# Shaping an antibody Fv against a copper amine oxidase-like N-terminal domain

The target is a copper amine oxidase-like N-terminal domain-containing protein from Caldanaerobacter subterraneus: MLDISEEYGKAYVEDGKIFVPLWAIIEKLNGEIYWNDLKKRINIRYNNTEIELQLGKNLYTKNEEIFSMEVFPRAENNRTYVPLEFLIEGLGVKVNYTIGEGKTVLSIEEDSAEQL

The starting antibody Fv: VH: EVKLHQSGAELVNPGASVKISCKAPGYNFKNYDTEWVKQRPGHGLEWIGEIQPGSGIANYNEKFKDKATFTADTSSNTAYMQLSSLTSDDSAVYYCAKDLEGYWGQGTTVTVSS VL: DIELTQSPSSMYASLGERVTITCKASQDINDFLNWFQQKPGKSPKTLIYHADNLADGVPSRFSGSGSGQDYSLIISSLEFEDMGIYYCLQHWFLIDTFGGGTKLELK

Predicted complex (target, then binder):
Amino acid sequence: MLDISEEYGKAYVEDGKIFVPLWAIIEKLNGEIYWNDLKKRINIRYNNTEIELQLGKNLYTKNEEIFSMEVFPRAENNRTYVPLEFLIEGLGVKVNYTIGEGKTVLSIEEDSAEQL
Amino acid sequence: EVKLHQSGAELVNPGASVKISCKAPGYNFKNYDTEWVKQRPGHGLEWIGEIQPGSGIANYNEKFKDKATFTADTSSNTAYMQLSSLTSDDSAVYYCAKDLEGYWGQGTTVTVSS
Amino acid sequence: DIELTQSPSSMYASLGERVTITCKASQDINDFLNWFQQKPGKSPKTLIYHADNLADGVPSRFSGSGSGQDYSLIISSLEFEDMGIYYCLQHWFLIDTFGGGTKLELK
């Protein structure tokens, strides 16, 4: 179980959607993450999943299939943020969250391998 | 400055293969796509595809998916494009570029003998 | 596939003239459009990225505009060194495509 706090970048809410810091999460999950500055494109390799997504675009590929998000990835304060639905649907991780004091604190549970 | 250096001109027989190299010193090669572009004499630019060197993930124009194969060697900062089953339609100048916003290679002329 | 249509395919212009070259996409490409210049015998050179951002070292007489499906490259006052072929490229999602090119000649 990974616990996301202010130390790794703040999760935030915009228009009823939760946004989370992508790089910190992938590094905590021991995934690989790569950036292309021209296309604003991000490649992720986590377990047996290969993902390609782009800032400002609500489409991504997961193992060569195209998927959509209701909102798009964006940059804020020099950090890349993704909607929470991407972690759940794209990476297949379980998420728990706590709301309090004008902040949203997320707890991310890794895939089934940690259940043992 | 950033400079991309491509391998030299190729004169090859129909049906052969050729492998073009693109050496990319001077930037963090594994973090930026290497783009490949074709230009036949008297024709415009055609995007062949790209490779992300760190992940090895490539995207190909459907027209070239059975013609071109991309690889990258992050230890030598070198990208490669192999063209297979060459025909006269493959005679062209081939360019590599850093993420199409940055620097271009000098071009590699491939001539397929008729 | 996303198709790009450049207009005109070729044109003549006089020194000091304002030149406009257009690029129309077959679907919305959300400003993911670049402009390139290619002089005879040379590699392409990036002029504009992300629709309206001037690349480093490019003279300020060049500018880009547009949104959605419709984009333009503008040369505010043509200079002799601006002769060549101009290409647009869309890079919206995964697969890029070039426009057919516009040859700019001095008259």
């Amino acid at each position: 179980m990974l616990d996301i706090s202010e130390e790794y970048g703040k999760a935030y809410v915009e228009d009823g959607k939760i946004f989370v810091p992508l790089w910190a999460i992938i590094e905590k999950l021991n995934g690989e993450i790569y950036w292309n500055d021209l296309k604003k494109r991000i490649n992720i390799r986590y377990n047996n999943t290969e993902i390609e997504l782009q800032l400002g675009k609500n489409l991504y590929t997961k193992n060569e299939e195209i998927f959509s998000m209701e909102v798009f990835p964006r940059a804020e304060n020099n950090r890349t943020y993704v909607p929470l639905e991407f972690l759940i649907e794209g990476l297949g991780v379980k998420v728990n969250y706590t709301i309090g004091e004008g902040k949203t604190v997320l707890s991310i549970e890794e895939d089934s391998a940690e259940q043992l | 400055e950033v400079k991309l250096h491509q391998s030299g001109a190729e004169l090859v027989n129909p049906g052969a293969s050729v492998k073009i190299s693109c050496k990319a010193p001077g930037y963090n090669f594994k973090n930026y796509d290497t783009e490949w572009v074709k230009q036949r004499p008297g024709h415009g630019l055609e995007w062949i595809g790209e490779i992300q060197p760190g992940s090895g993930i490539a995207n190909y124009n459907e027209k070239f998916k059975d013609k071109a194969t991309f690889t990258a060697d992050t230890s030598s900062n070198t990208a490669y494009m192999q063209l297979s089953s060459l025909t006269s339609d493959d005679s062209a100048v081939y360019y590599c570029a850093k993420d199409l916003e940055g620097y271009w290679g000098q071009g590699t002329t491939v001539t397929v003998s008729s | 596939d996303i198709e790009l249509t450049q207009s005109p395919s070729s044109m003549y212009a006089s020194l000091g003239e304002r030149v406009t070259i257009t690029c129309k996409a077959s679907q919305d490409i959300n400003d993911f459009l670049n402009w390139f210049q290619q002089k005879p015998g040379k590699s392409p050179k990036t002029l504009i990225y992300h629709a309206d951002n001037l690349a480093d070292g490019v003279p300020s007489r060049f500018s880009g505009s547009g949104s959605g499906q419709d984009y333009s490259l503008i040369i505010s006052s043509l200079e002799f060194e601006d002769m060549g072929i101009y290409y647009c490229l869309q890079h919206w999602f995964l697969i890029d495509t070039f426009g057919g090119g516009t040859k700019l000649e001095l008259k």

The site spans strands carrying Tyr34, Asn36, Lys40, Arg41, Asn43, Arg45, Glu52, Gln54, Leu59, Tyr60 and Thr61, plus the loop residues Asp37, Leu38, Lys39 and Lys57. Target residues have no prefix, while H: and L: mark the antibody's heavy and light chains, each numbered sequentially.

All structures and binding outcomes here are computer predictions, not measurements. Each mutant is built on the running best, initially the starting Fv, and compared with it.

## Mutant 1

Q: H:Gln52 and H:Ser55 in CDR-H2 rest against Tyr34, and H:Ser55 has a backbone hydrogen bond with Arg45. L:His91 in CDR-L3 touches Lys39. What does H:Q52W/H:S55M/L:H91E do?

A: The mutant is expected to be a weaker binder and is dropped. It has no reliable modelled position on the target. Larger side chains may crowd Tyr34, but no swap can be singled out.

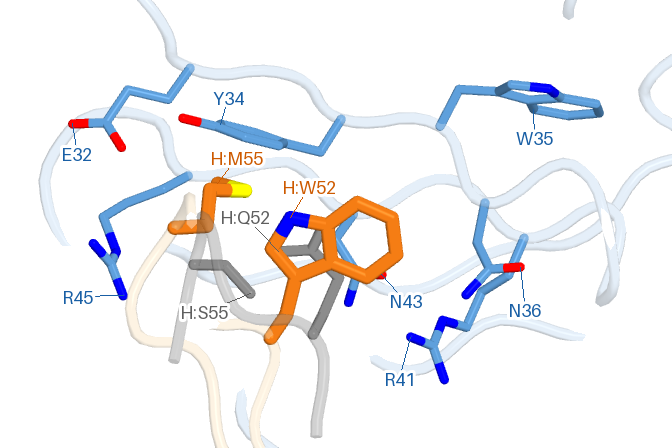
H:Q52W and H:S55M near Tyr34, Asn43 and Arg45, with old side chains gray, new ones orange and target residues blue. Each close-up shows one of several predicted models, with close polar atoms joined by dashes; a bond that most other predictions lack is treated as absent in the text.

## Mutant 2

Q: H:Asp33 in CDR-H1 hydrogen-bonds to Asn36 and forms a salt bridge with Arg41. How does H:D33Q fare?

A: A weaker binder is expected, so the starting Fv stays. The model cannot settle on a complex. Glutamine plausibly gives up the charge pairing without adding enough packing to compensate.

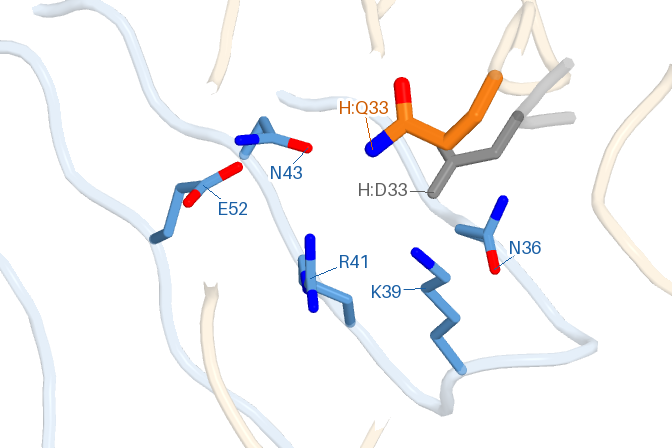
H:D33Q with Asn36, Lys39 and Arg41.

## Mutant 3

Q: H:Glu101 in CDR-H3 lies against Leu38, close to Asp37. What follows from H:E101L?

A: This mutant is expected to be a stronger binder and becomes the running best. H:Leu101 keeps the Leu38 contact, while H:Leu100 now packs against Lys39 and H:Glu50 stops doing so. The gain probably comes from removing a negative charge beside Asp37 and giving Leu38 a nonpolar neighbour.

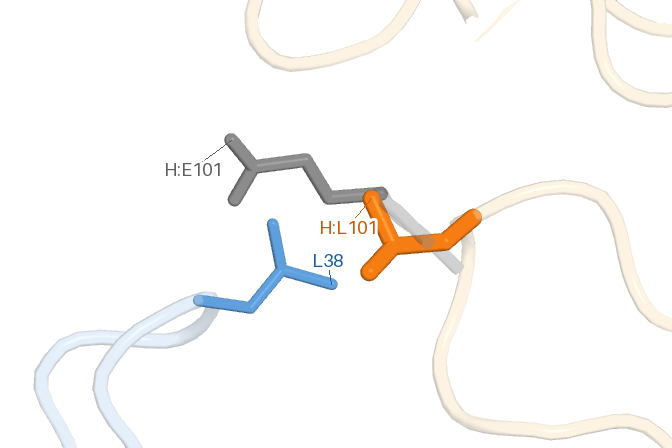
H:E101L beside Leu38.

## Mutant 4

Q: H:Asn31 in CDR-H1 grazes Trp35 and Asn36, H:Leu101 touches Leu38, and L:Phe93 in CDR-L3 sits on Leu59 and Tyr60. What about H:N31G/H:L101D/L:F93W?

A: It is expected to be a much weaker binder and is set aside. No dependable arrangement emerges. Aspartate may restore the repulsion with Asp37, though either of the other swaps could account for the loss.

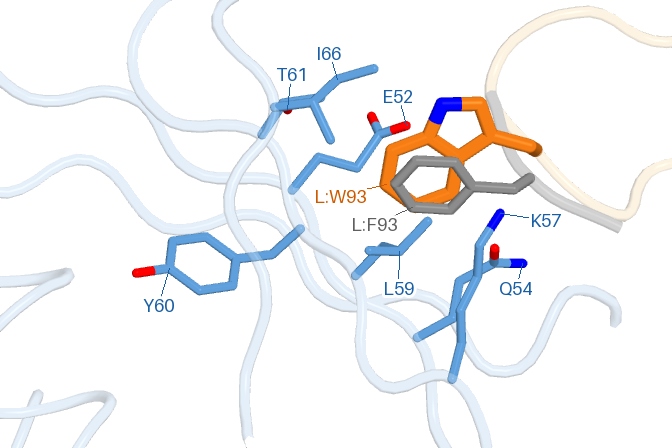
L:F93W with Lys57, Leu59 and Tyr60.

## Mutant 5

Q: H:Asn59 in CDR-H2 hydrogen-bonds to Glu52. In CDR-L3, L:Trp92 meets Lys57 through packing and a backbone hydrogen bond, and L:Leu94 touches Glu52 and Thr61. How does H:N59Q/L:W92F/L:L94V compare?

A: The prediction is a far weaker binder, leaving the running best unchanged. Its docking is uncertain. Each swap preserves chemical character but alters size, which suggests that reach matters at one or more of these positions.

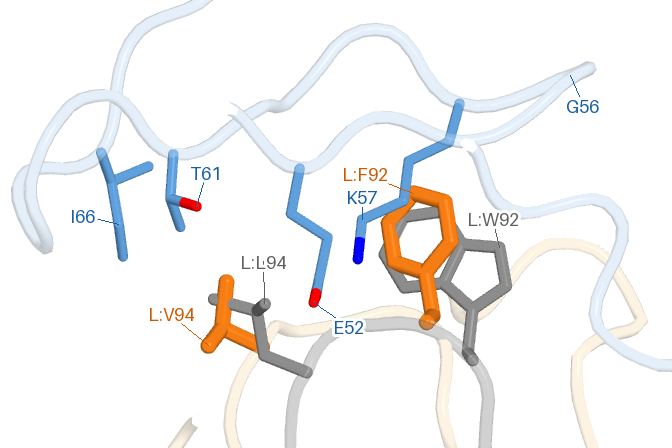
L:W92F and L:L94V near Glu52, Lys57 and Thr61.

## Mutant 6

Q: L:Phe93 lies against Leu59 and Tyr60. What does L:F93W do alone?

A: A much weaker binder is expected, and the swap is not kept. With no trustworthy complex, contacts cannot explain why, though the larger ring may fit poorly in this version of the interface. This swap alone could account for mutant 4's result.

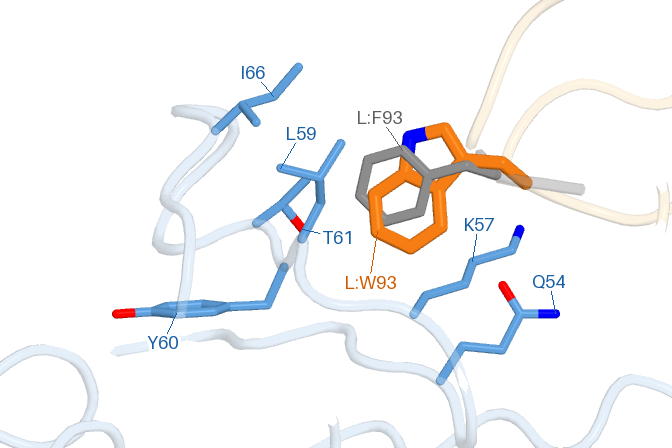
L:F93W near Leu59, Tyr60 and Thr61.

## Mutant 7

Q: In the running best, H:Asp33 forms salt bridges with Lys39 and Arg41, H:Gln52 touches Tyr34, and L:His91 only brushes Lys39, Gln54 and Lys57. What is the effect of H:D33Y/H:Q52F/L:H91M?

A: The mutant is expected to be a stronger binder, and all three swaps carry forward. H:Tyr33 packs against Asn36, Lys39, Arg41 and Glu52, and hydrogen-bonds to Asn43 and Glu52. H:Phe52 covers Tyr34 and Asn43, while L:Met91 reaches Leu38 and Lys39. Nearby, H:Ser55 moves from Tyr34 to Asn43, H:Ile57 shifts from Asn43 to Ile51, and H:Leu100 leaves Lys39.

Broader packing and new hydrogen bonds seem to outweigh the lost salt bridges, but the credit belongs to the three swaps together.

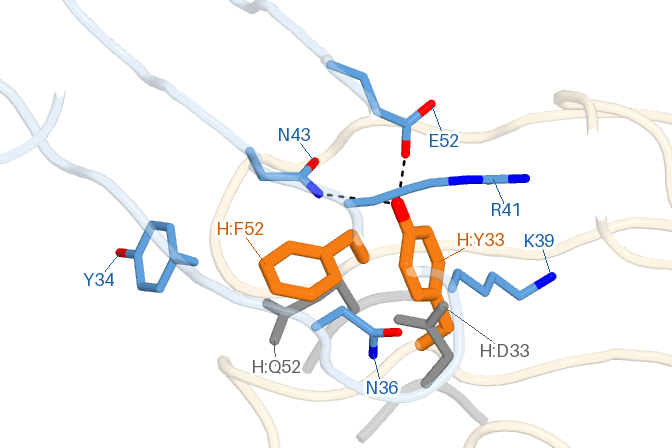
H:D33Y and H:Q52F among Tyr34, Asn36, Asn43 and Glu52.

## Mutant 8

Q: L:Phe32 in CDR-L1 now contacts Lys39 and Lys40. L:Trp92 touches Lys57 and has a backbone hydrogen bond with Gln54, and L:Phe93 rests on Lys57 and Leu59. Where does L:F32Y/L:W92L/L:F93V land?

A: It is expected to be a weaker binder and is discarded. L:Tyr32 and L:Leu92 keep their predecessors' contacts, but L:Val93 trades its packing for a backbone hydrogen bond with Arg41. Lost coverage of Lys57 and Leu59 is a likely cause, though the swap is not isolated.

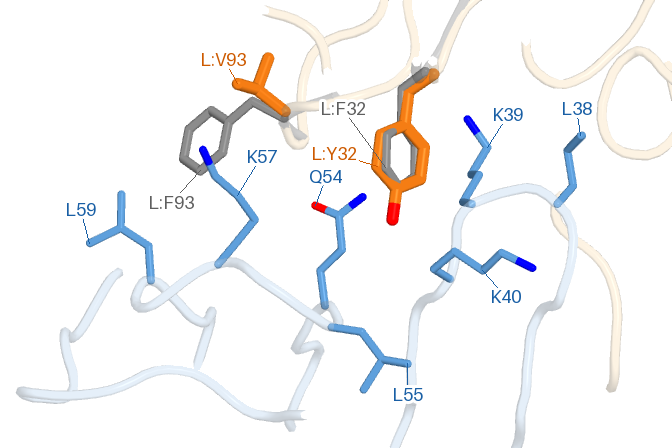
L:F93V and L:F32Y with Lys39, Lys40, Lys57 and Leu59.

## Mutant 9

Q: H:Phe52 lies across Tyr34 and Asn43. What happens with H:F52N?

A: The model predicts a much weaker binder, so phenylalanine stays. The mutant finds no convincing placement. A short, polar amide probably cannot replace the broad surface that the ring offers Tyr34.

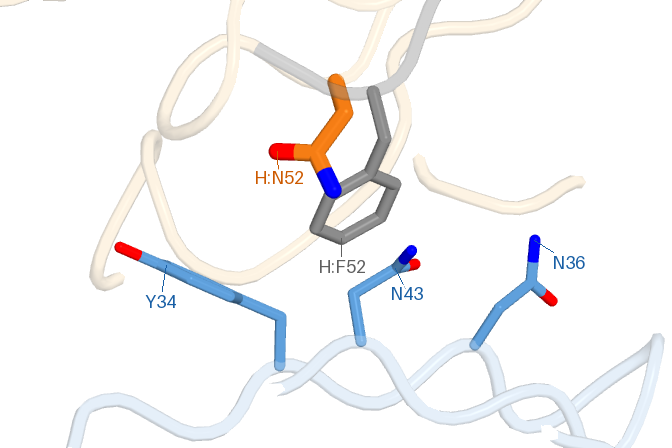
H:F52N beside Tyr34 and Asn43.

## Mutant 10

Q: L:Phe93 contacts Lys57 and Leu59 in the running best. How does L:F93W fare on this background?

A: Here it is expected to give a stronger binder, which becomes the running best. L:Trp93 spreads over Gln54, Lys57, Leu59, Tyr60 and Thr61. The same swap was strongly unfavorable in mutant 6, and the two backgrounds differ only by mutant 7's swaps. Those may seat the Fv so that the larger ring has room to pack.

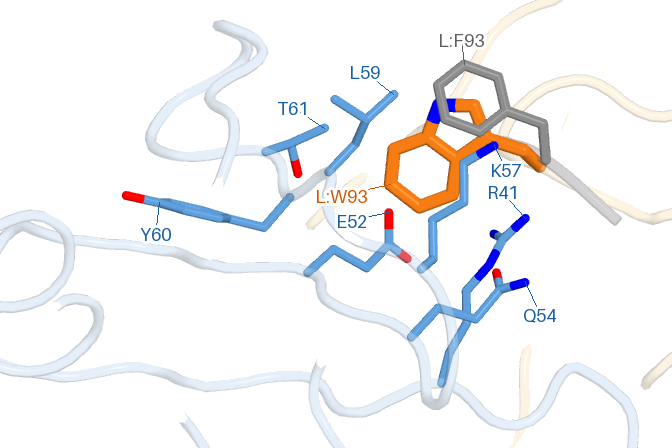
L:F93W with Gln54, Lys57, Leu59, Tyr60 and Thr61.

## Mutant 11

Q: H:Phe52 still touches Tyr34 and Asn43. What does adding a hydroxyl through H:F52Y do?

A: This mutant is expected to be a far weaker binder and is not retained. Its position on the target is unresolved, so the cause is uncertain. The hydroxyl may lack space, or be buried without a hydrogen-bond partner.

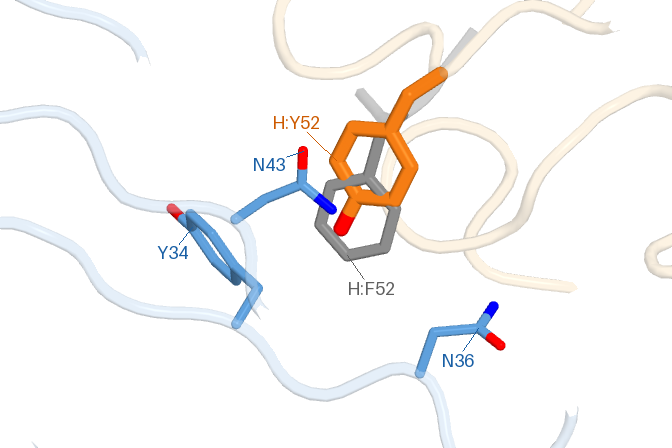
H:F52Y near Tyr34, Asn36 and Asn43.

## Mutant 12

Q: H:Asn31 skims Tyr34, Trp35 and Asn36. H:Asp99 in CDR-H3 hydrogen-bonds to Asn36 and touches Leu38, and L:Phe32 lies against Lys39 and Lys40. How does H:N31L/H:D99V/L:F32T turn out?

A: A much weaker binder is expected, and the running best stands. No credible complex is obtained. Valine's side chain cannot hydrogen-bond to Asn36, and threonine offers the lysines less surface than a ring does. Either could matter, as could H:N31L.

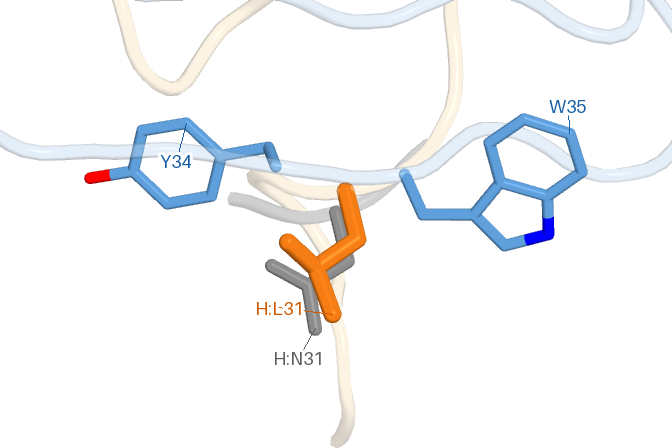
H:N31L near Tyr34 and Trp35, with the mutant overlaid on the earlier design's pose.

## Mutant 13

Q: L:Leu94 sits against Thr61. What comes of L:L94A?

A: It is expected to make a much weaker binder, so leucine is kept. L:Ala94 leaves Thr61 and only grazes Arg41 and Lys57. Other contacts vanish too: framework residue L:Tyr49 with Leu38, L:Met91 with Lys39, and L:Trp93 with Gln54. Leucine's length appears to help seat the light chain as a whole.

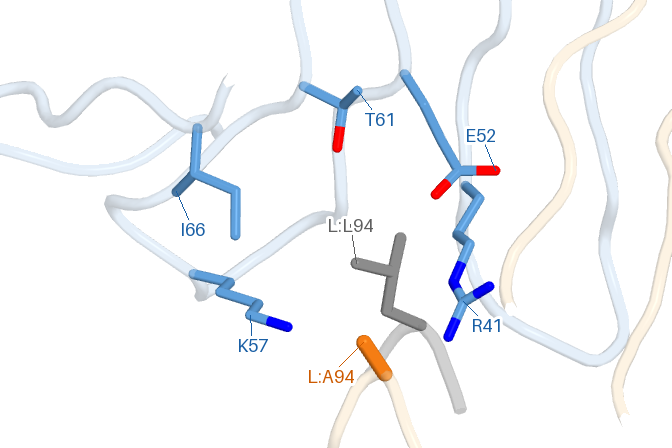
L:L94A with Arg41, Lys57 and Thr61.

## Mutant 14

Q: H:Tyr33 packs against Asn36, Lys39 and Glu52, and hydrogen-bonds to Asn43 and Glu52. L:Phe32 touches Lys39 and Lys40, and L:Leu94 touches Thr61. What does H:Y33W/L:F32L/L:L94V yield?

A: It yields what is expected to be a far weaker binder, and none of the swaps is kept. The model cannot place it reliably. Tryptophan lacks tyrosine's hydroxyl, and valine, like alanine, may be too short at L:94, but the individual effects are unknown.

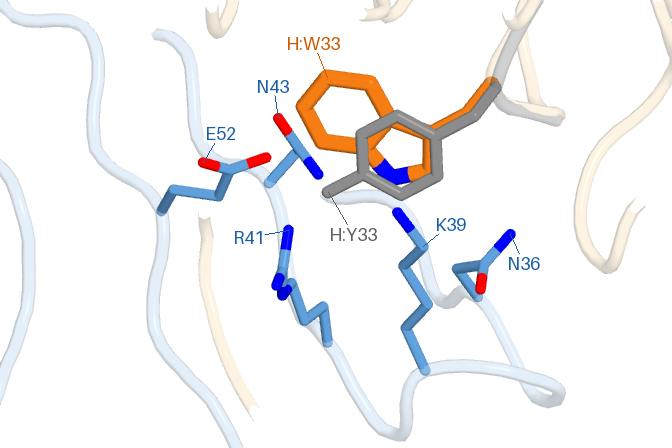
H:Y33W near Asn36, Asn43 and Glu52, with the mutant overlaid on the earlier design's pose.

## Mutant 15

Q: L:Met91 contacts Leu38 and Lys39. How does L:M91V compare?

A: A weaker binder is expected, and methionine remains. L:Val91 makes no lasting contact with the target, and L:Tyr49 loses Leu38 as well. Valine is nonpolar too, but its short, branched side chain probably cannot reach this loop.

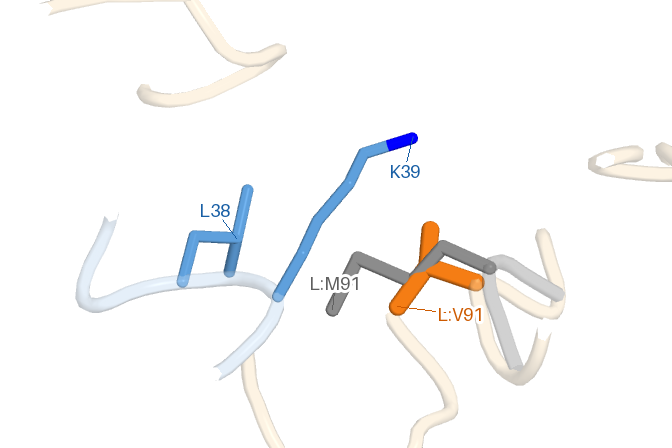
L:M91V beside Leu38 and Lys39.

## Mutant 16

Q: H:Phe52 rests on Tyr34 and Asn43. What is the result of H:F52R?

A: The mutant is expected to be a much weaker binder and is dropped. Its binding mode is uncertain. Together with the asparagine and tyrosine results, this suggests a snug spot that prefers a plain nonpolar ring to a polar or charged tip.

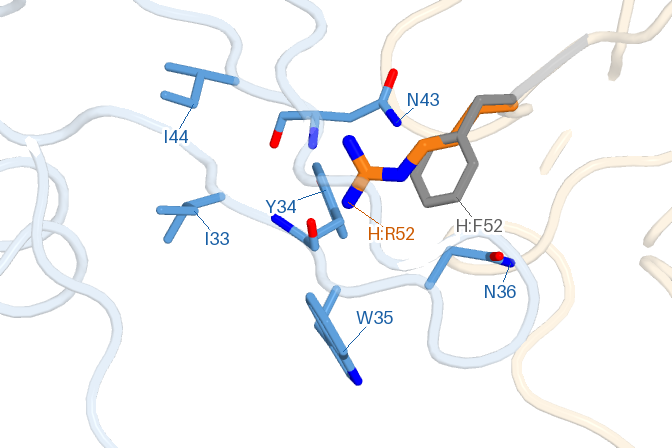
H:F52R near Tyr34 and Asn43, with the mutant overlaid on the earlier design's pose.

## Mutant 17

Q: H:Tyr33 hydrogen-bonds to Asn43 and Glu52, while H:Leu100 in CDR-H3 has no persistent target contact. L:Trp92 touches Lys57 and has a backbone hydrogen bond with Gln54. What about H:Y33F/H:L100V/L:W92F?

A: The expectation is a far weaker binder, so the running best is unchanged. No well-defined complex emerges. Losing the tyrosine hydroxyl is a plausible cause, but L:W92F also appears in the much weaker prediction for mutant 5, and H:L100V could alter the loop's shape.

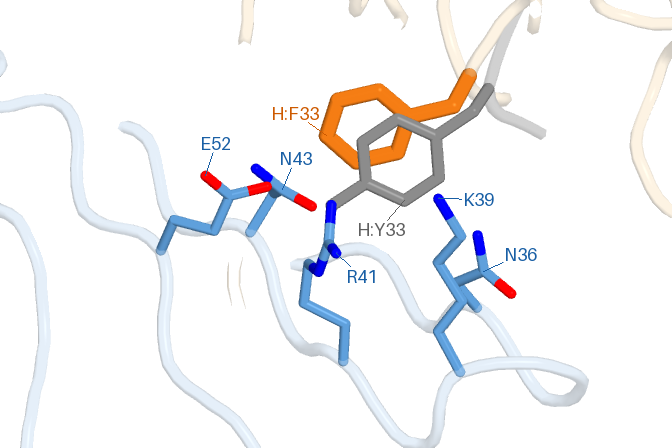
H:Y33F with Asn36, Asn43 and Glu52.

## The overall best

Mutant 10 is the overall best, carrying H:D33Y/H:Q52F/H:E101L/L:H91M/L:F93W: VH: EVKLHQSGAELVNPGASVKISCKAPGYNFKNYYTEWVKQRPGHGLEWIGEIFPGSGIANYNEKFKDKATFTADTSSNTAYMQLSSLTSDDSAVYYCAKDLLGYWGQGTTVTVSS VL: DIELTQSPSSMYASLGERVTITCKASQDINDFLNWFQQKPGKSPKTLIYHADNLADGVPSRFSGSGSGQDYSLIISSLEFEDMGIYYCLQMWWLIDTFGGGTKLELK

It is expected to be a much stronger binder than the starting Fv, although confidence in its modelled interface is only moderate.

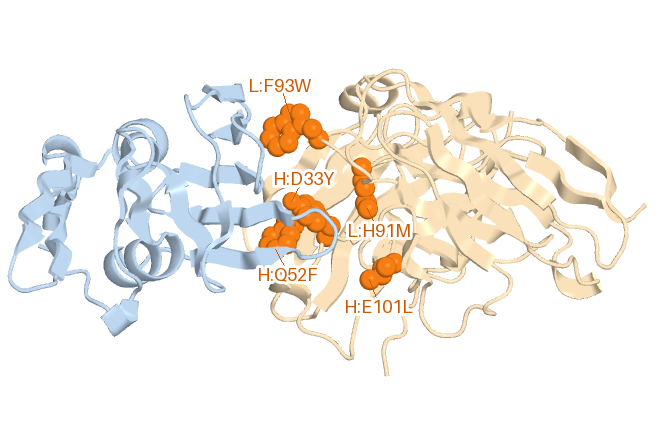
The final complex, with the target pale blue, the binder pale orange and side chains that differ from the start shown as orange spheres.

## What this target wants from a binder

On the strands, the predictions favor closely fitted aromatic rings. H:Phe52 covers Tyr34 and Asn43, and asparagine, tyrosine and arginine are each strongly disfavored in its place. H:Tyr33 combines packing with hydrogen bonds to Asn43 and Glu52, though its own contribution is never isolated. L:Trp93 covers the Leu59 to Thr61 patch, but is favored only with H:Tyr33, H:Phe52 and L:Met91 in place. Beside it, L:Leu94 reaches Thr61 and L:Trp92 meets Gln54 and Lys57.

Around Leu38, the predictions favor nonpolar side chains with enough reach, such as L:Met91, and leucine over an acid at H:101. Acidic residues belong opposite the target's positive charges: H:Glu35, H:Glu50 and L:Asp96 pair with Lys39, and H:Glu50 also pairs with Arg41, despite lying near Glu52. H:Asp99 and H:Asn59 hydrogen-bond to Asn36 and Glu52 respectively, and L:Phe32 packs against Lys39 and Lys40. These supporting roles are read from the modelled structure, without single swaps to test them.

The predictions argue against a negative charge near Asp37, polar replacements for H:Phe52, and shorter side chains at L:91 or L:94. They also warn against assuming that a swap behaves the same way once the rest of the interface has changed.